This document concerns a nanobody designed to bind the phasin domain-containing protein, a bacterial protein.

Target sequence: MSGIDIDAIAGAMLAASKASLQQSWPKVKEYMSAEARKIALTFAQIETLKQQNKISETEAHVLFEMQKNASRAVLLAVKGMGMIAVEQAINAALGAVSEIVNGALGFALI

Starting nanobody sequence: QVQLVETGGGLVQPGGSLRLSCTASGFKFGFFIMTWYRQAPGKQRELVAVISGSGGSTNYTDSVRGRFTISRDNTKNMVYLQMNSLKPEDTAVYYCNVKGSNSWGQGTQVTVSS

The structures and the binding effects described here all come from computation; none was measured in an experiment. Residues are numbered sequentially along each chain, not by an antibody scheme.

The first variant changed glycine 100 to arginine in the nanobody's third binding loop, CDR3. The change was predicted to weaken binding, so the starting design remained the best design so far. Gly100 had made only slight contact with the target's Met1. With arginine there, the model could no longer place the residue reliably against the target. A likely reason is size: arginine puts a long, charged side chain where there had been none.

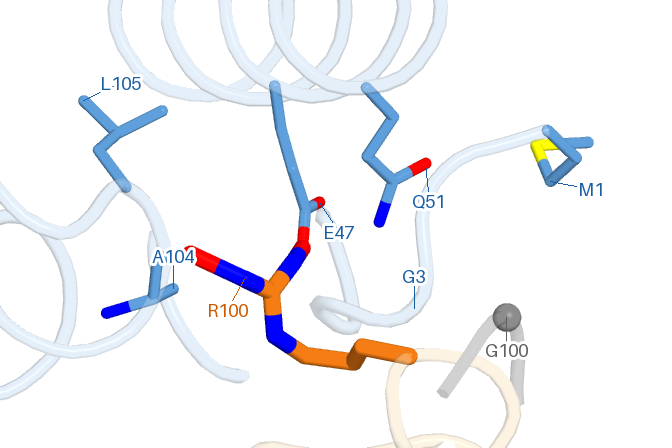
Glycine 100 to arginine, with the old residue in gray, the new side chain in orange and target residues including Met1 and Gln51 in blue. These views use one predicted model apiece and draw its polar contacts as dashes; only those that persist from model to model count as bonds in the text.

The next variant combined two changes, phenylalanine 32 to arginine in CDR1 and glycine 100 to alanine in CDR3. The predicted effect was negative, and the pair was not kept. Phe32 had rested against the target's Gly3, Ile4, Ile100 and Ala104, a mostly greasy surface, while Gly100 had only grazed Met1. Neither new residue was placed with confidence. A charged arginine probably suits that greasy surface poorly, but the alanine changed too, so the loss cannot be pinned on either one.

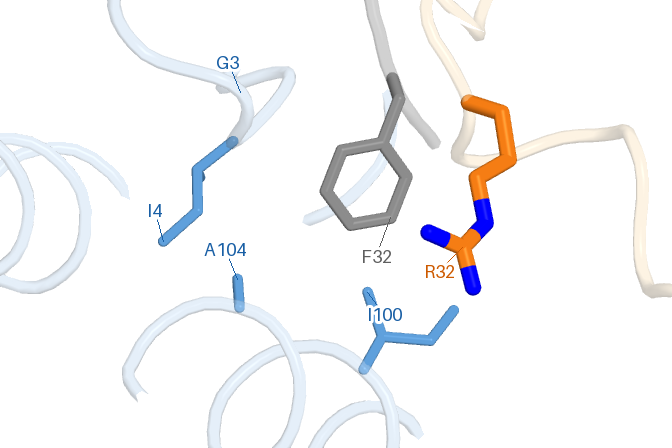
Phenylalanine 32 to arginine, shown with target residues Gly3, Ile4, Ile100 and Ala104.

Two changes in CDR1 followed together: lysine 28 to tyrosine and phenylalanine 31 to tyrosine. The pair was predicted to be advantageous, and this variant became the best design so far. Lys28 had touched only the target's Ile100; Tyr28 kept that contact and added a hydrogen bond to Glu99. At position 31 nothing visible changed: tyrosine, like phenylalanine, lay against Ala8, Ile9, Ala12 and Ile100 and kept a backbone-to-backbone hydrogen bond with Asp5. The new bond at position 28 may explain the gain, though this variant alone could not separate the two changes.

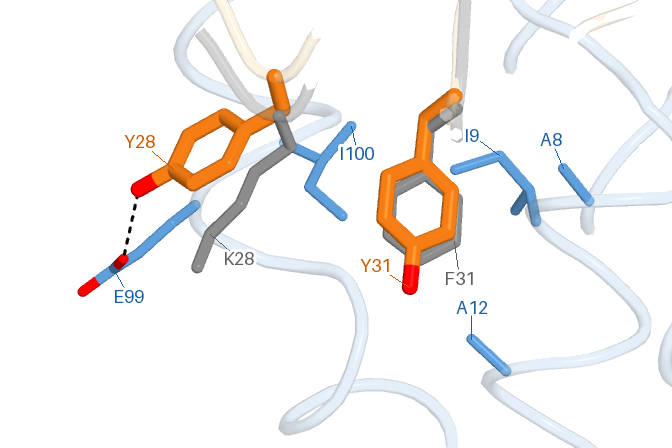
Lysine 28 to tyrosine and phenylalanine 31 to tyrosine, shown with target residues Ala8, Ile9, Ala12, Glu99 and Ile100.

Between those two tyrosines, the next variant changed glycine 30 to arginine. This was predicted to strengthen binding, and arginine 30 was carried forward. The contacts do not say why: both glycine and arginine made only marginal contact with the target's Ala8.

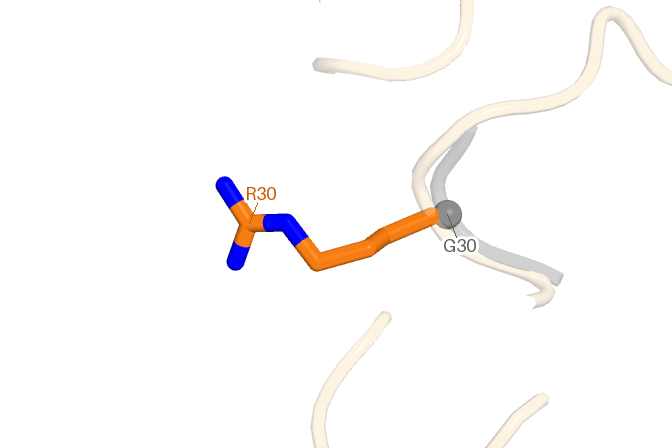
Glycine 30 to arginine; no target residue is close enough to be drawn.

Attention then moved to CDR3, where lysine 99 was changed to asparagine. The predicted effect was strongly negative, and the lysine stayed. Lys99 had lain against Met1 at the start of the target chain, whereas Asn99 had no dependable position in the model. Asparagine is shorter and uncharged, so it probably could not replace what the long, positively charged lysine offered.

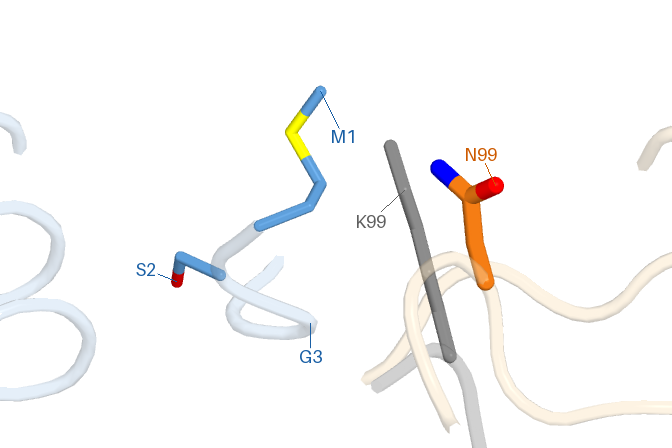
Lysine 99 to asparagine, shown with target residues Met1, Ser2 and Gly3.

The following variant made two neighboring changes in CDR1, phenylalanine 32 to tryptophan and isoleucine 33 to valine. Together they were predicted to be highly damaging, and neither was kept. Phe32 had covered Gly3, Ile4, Ile100 and Ala104, while Ile33 had paired backbone to backbone with Gly3 and touched Asp5. Both new residues lacked a confident placement. Tryptophan is bulkier than phenylalanine and may not have fitted the same space, but the valine may have contributed too.

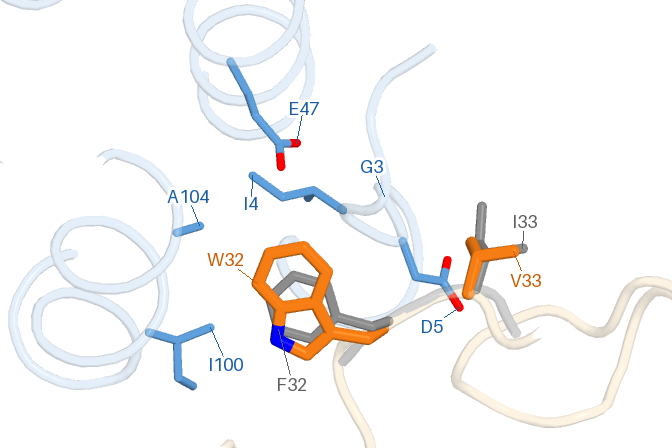
Phenylalanine 32 to tryptophan and isoleucine 33 to valine, shown with target residues including Gly3, Ile4, Asp5 and Ile100.

Position 99 was then revisited, this time with lysine changed to arginine. The change was predicted to be advantageous, and the variant became the best design so far. Arg99 kept the contact with the target's Met1 and gained two hydrogen bonds: one from its side chain to the backbone of Ser2, and one between its own backbone and that of Gly3. Arginine preserves lysine's length and positive charge while offering more hydrogen-bonding groups, which probably helped.

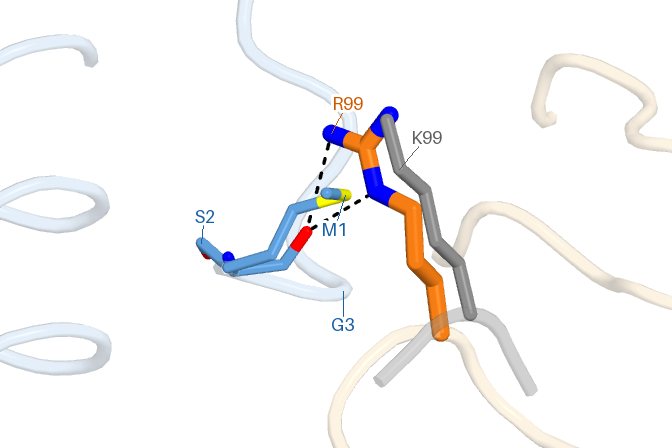
Lysine 99 to arginine, shown with target residues Met1, Ser2 and Gly3.

Another paired variant changed arginine 30 to histidine and phenylalanine 32 to isoleucine. Binding was predicted to weaken greatly, and both original residues were retained. His30 lost even the marginal contact Arg30 had with Ala8. Ile32 made only slight contact with Gly3, giving up Ile4, Ile100 and Ala104. Isoleucine is greasy but lacks phenylalanine's broad aromatic ring, which may account for the lost coverage; the share owed to histidine is unknown.

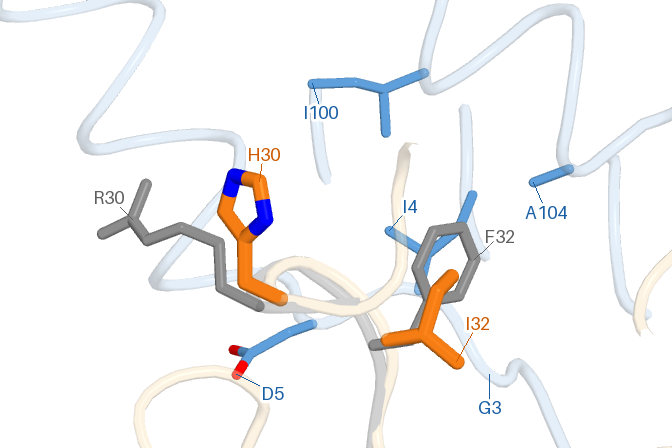
Arginine 30 to histidine and phenylalanine 32 to isoleucine, shown with target residues including Gly3, Ile4, Ile100 and Ala104.

Position 30 was next tested by itself, with arginine changed to tryptophan. This was predicted to be severely damaging, and Arg30 stayed in place. Once more the contacts offer no explanation, since tryptophan touched Ala8 as lightly as arginine had.

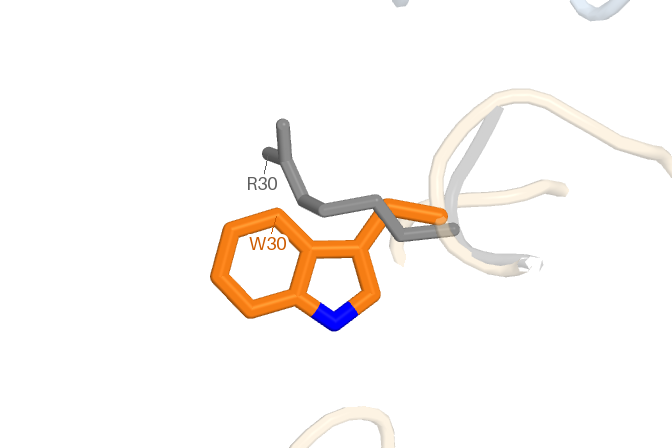
Arginine 30 to tryptophan; no target residue is close enough to be drawn.

The next variant joined tyrosine 28 to tryptophan with isoleucine 33 to aspartate, both in CDR1. The predicted effect was strongly negative, so the best design so far was unchanged. Tyr28 had been bonded to Glu99 and had rested on Ile100; Ile33 had paired with Gly3 through its backbone and touched Asp5. Neither replacement was placed reliably. An aspartate beside the target's own Asp5 would bring two negative charges together, a plausible cause of trouble, but the tryptophan cannot be cleared.

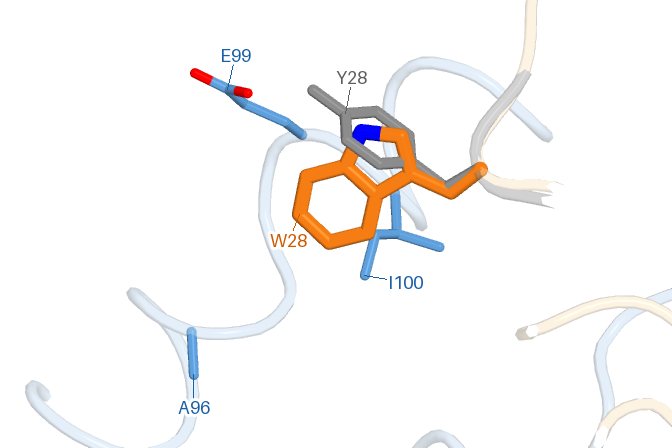
Tyrosine 28 to tryptophan, laid onto the earlier design's pose, with target residues Ala96, Glu99 and Ile100.

A single change then returned tyrosine 31 to phenylalanine, the residue found there in the starting design. It was predicted to be tolerated, with binding about the same, so the tyrosine was kept. Phe31 made the same contacts with Ala8, Ile9, Ala12 and Ile100 and the same backbone bond to Asp5. The tyrosine's extra hydroxyl group therefore seems to matter little. This makes Tyr28 the likelier source of the earlier paired gain, although positions 30 and 99 had also changed in the meantime.

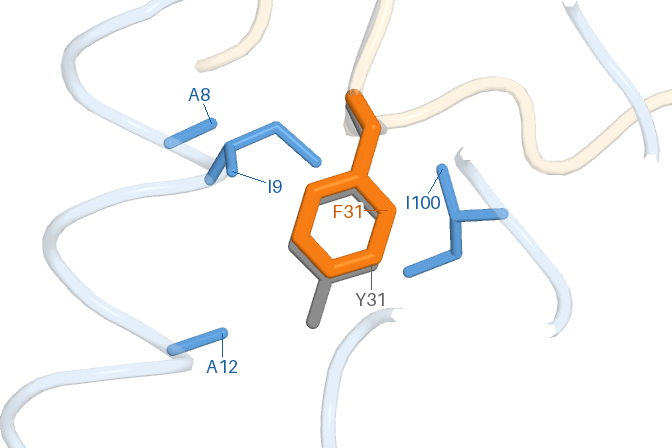
Tyrosine 31 to phenylalanine, shown with target residues Ala8, Ile9, Ala12 and Ile100.

In CDR3, serine 101 was changed to asparagine. The predicted effect was neutral, and the serine remained. Neither residue held a lasting contact with the target, which fits the lack of any real difference.

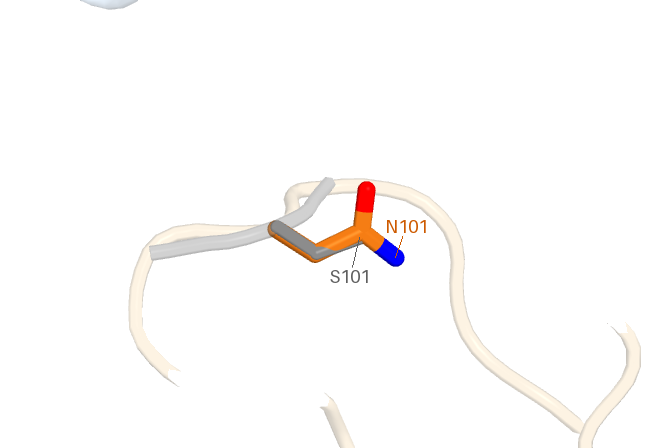
Serine 101 to asparagine; no target residue is close enough to be drawn.

The variant after that changed isoleucine 33 to glutamine and arginine 99 to phenylalanine. Together these were predicted to be highly damaging, and both were dropped. At stake were Ile33's backbone pairing with Gly3 and contact with Asp5, along with Arg99's bonds to Ser2 and Gly3 and its contact with Met1. Neither new residue was confidently positioned. Phenylalanine has no charge and no polar group in its side chain to replace arginine's bond to Ser2, but the glutamine may also have done harm.

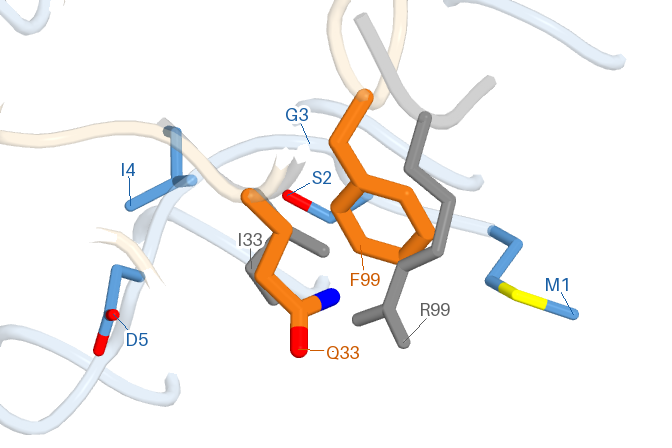
Isoleucine 33 to glutamine and arginine 99 to phenylalanine, laid onto the earlier design's pose, with target residues Met1, Ser2, Gly3, Ile4 and Asp5.

Glycine 100 was tested again, now changed to asparagine. This was predicted to weaken binding, and the glycine was kept. In the best design so far, Gly100 made a hydrogen bond to Gln51 through its backbone. Asn100 kept that bond, lay against Met1 and added a side-chain hydrogen bond to Met1's backbone. The contacts alone would have suggested a gain, so they do not explain the result.

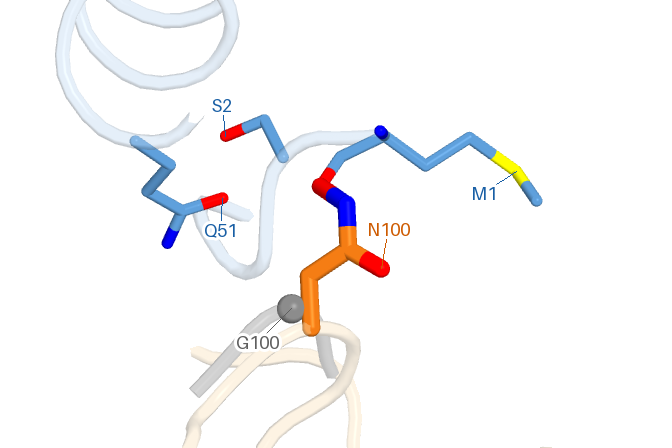
Glycine 100 to asparagine, shown with target residues Met1, Ser2 and Gln51.

Two adjacent CDR1 changes came next, arginine 30 to threonine and tyrosine 31 to arginine. The pair was predicted to be severely damaging and was not adopted. Tyr31 had sat among Ala8, Ile9, Ala12 and Ile100, while Arg30 had only brushed Ala8. Neither replacement had a trustworthy position. A charged arginine at 31 is probably a poor match for those greasy neighbors, though the loss of Arg30 could also have counted.

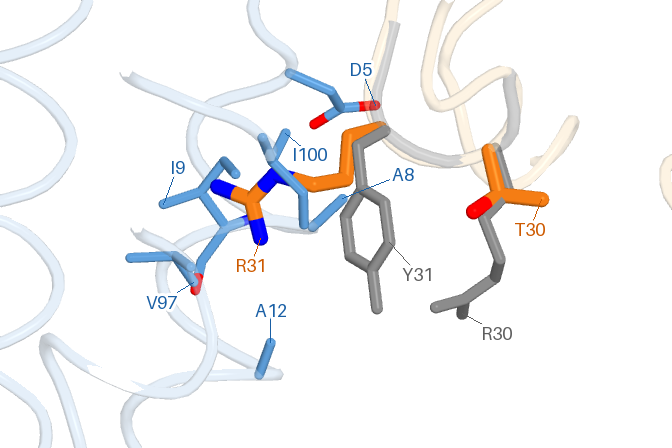
Arginine 30 to threonine and tyrosine 31 to arginine, laid onto the earlier design's pose, with target residues including Asp5, Ala8, Ile9 and Ile100.

The next variant paired phenylalanine 32 to tyrosine in CDR1 with glycine 53 to serine in CDR2. Binding was predicted to weaken greatly, and neither change was kept. Tyr32 still touched Gly3 and Ile4 but lost Ile100 and Ala104. Ser53 kept glycine's backbone bond to Asp5 and added a side-chain bond and closer contact with the same residue. Those gains evidently did not rescue the variant; tyrosine's polar hydroxyl may have suited the greasy patch poorly.

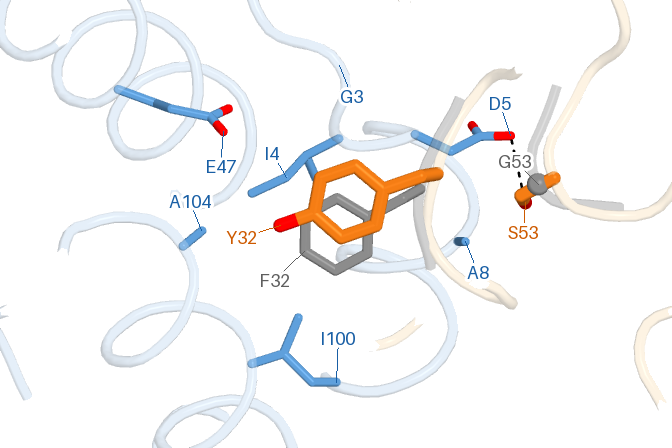
Phenylalanine 32 to tyrosine and glycine 53 to serine, shown with target residues including Gly3, Ile4, Asp5, Ile100 and Ala104.

A further variant changed phenylalanine 32 to serine and glycine 100 to serine. The predicted effect was strongly negative, and the best design so far stood. Phe32's greasy contacts and Gly100's backbone bond to Gln51 were no longer confidently modelled. Serine is small and polar, so it could hardly cover the surface phenylalanine had covered, but the two changes cannot be judged separately.

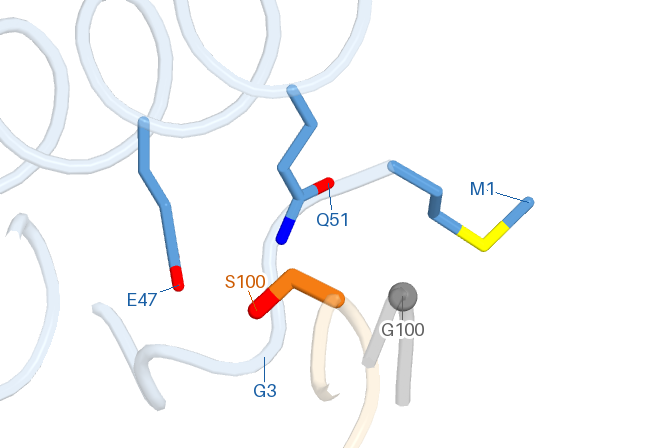
Glycine 100 to serine, laid onto the earlier design's pose, with target residues Met1, Gly3, Glu47 and Gln51.

The overall best was therefore the variant that introduced arginine 99. It carries tyrosine 28, arginine 30, tyrosine 31 and arginine 99, and its predicted improvement over the starting design is large.

Final nanobody sequence: QVQLVETGGGLVQPGGSLRLSCTASGFYFRYFIMTWYRQAPGKQRELVAVISGSGGSTNYTDSVRGRFTISRDNTKNMVYLQMNSLKPEDTAVYYCNVRGSNSWGQGTQVTVSS

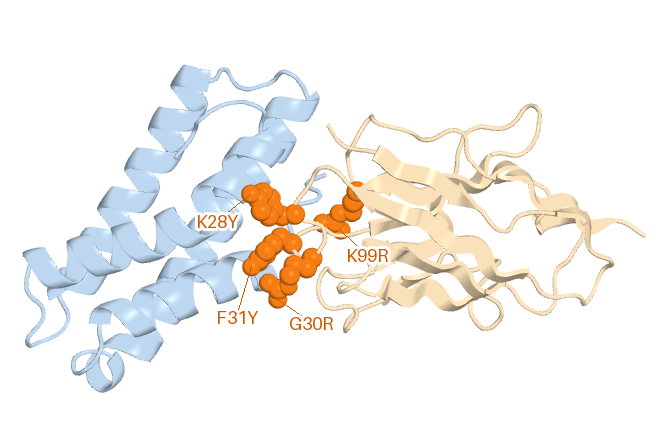
The whole final complex, with the target in pale blue, the nanobody in pale orange and the side chains that differ from the start as orange spheres.

The predictions favor a nanobody that sets an aromatic CDR1 surface against the target's Ile4, Ala8, Ile9, Ala12, Ile100 and Ala104, and uses CDR3 to grip the start of the target chain. Position 28 favors tyrosine, which can reach Glu99 while resting on Ile100. Position 31 accepts tyrosine or phenylalanine about equally. Position 32 appears to need phenylalanine itself: every replacement tried there fared worse, though always alongside another change. Isoleucine 33 is also best left alone, with the same caution.

At position 99 a long, positively charged side chain is favored, arginine over lysine, while asparagine was clearly unfavorable. Position 100 favors glycine; arginine and asparagine each lowered predicted binding on their own. Position 30 favors arginine over glycine and disfavors tryptophan, for reasons the contacts do not reveal. Glycine 53 already bonds to Asp5 through its backbone, and serine there was tried only in a losing pair. Above all, the predictions advise against putting charged or small polar side chains into the greasy CDR1 contacts, and against counting an added hydrogen bond as a sure gain.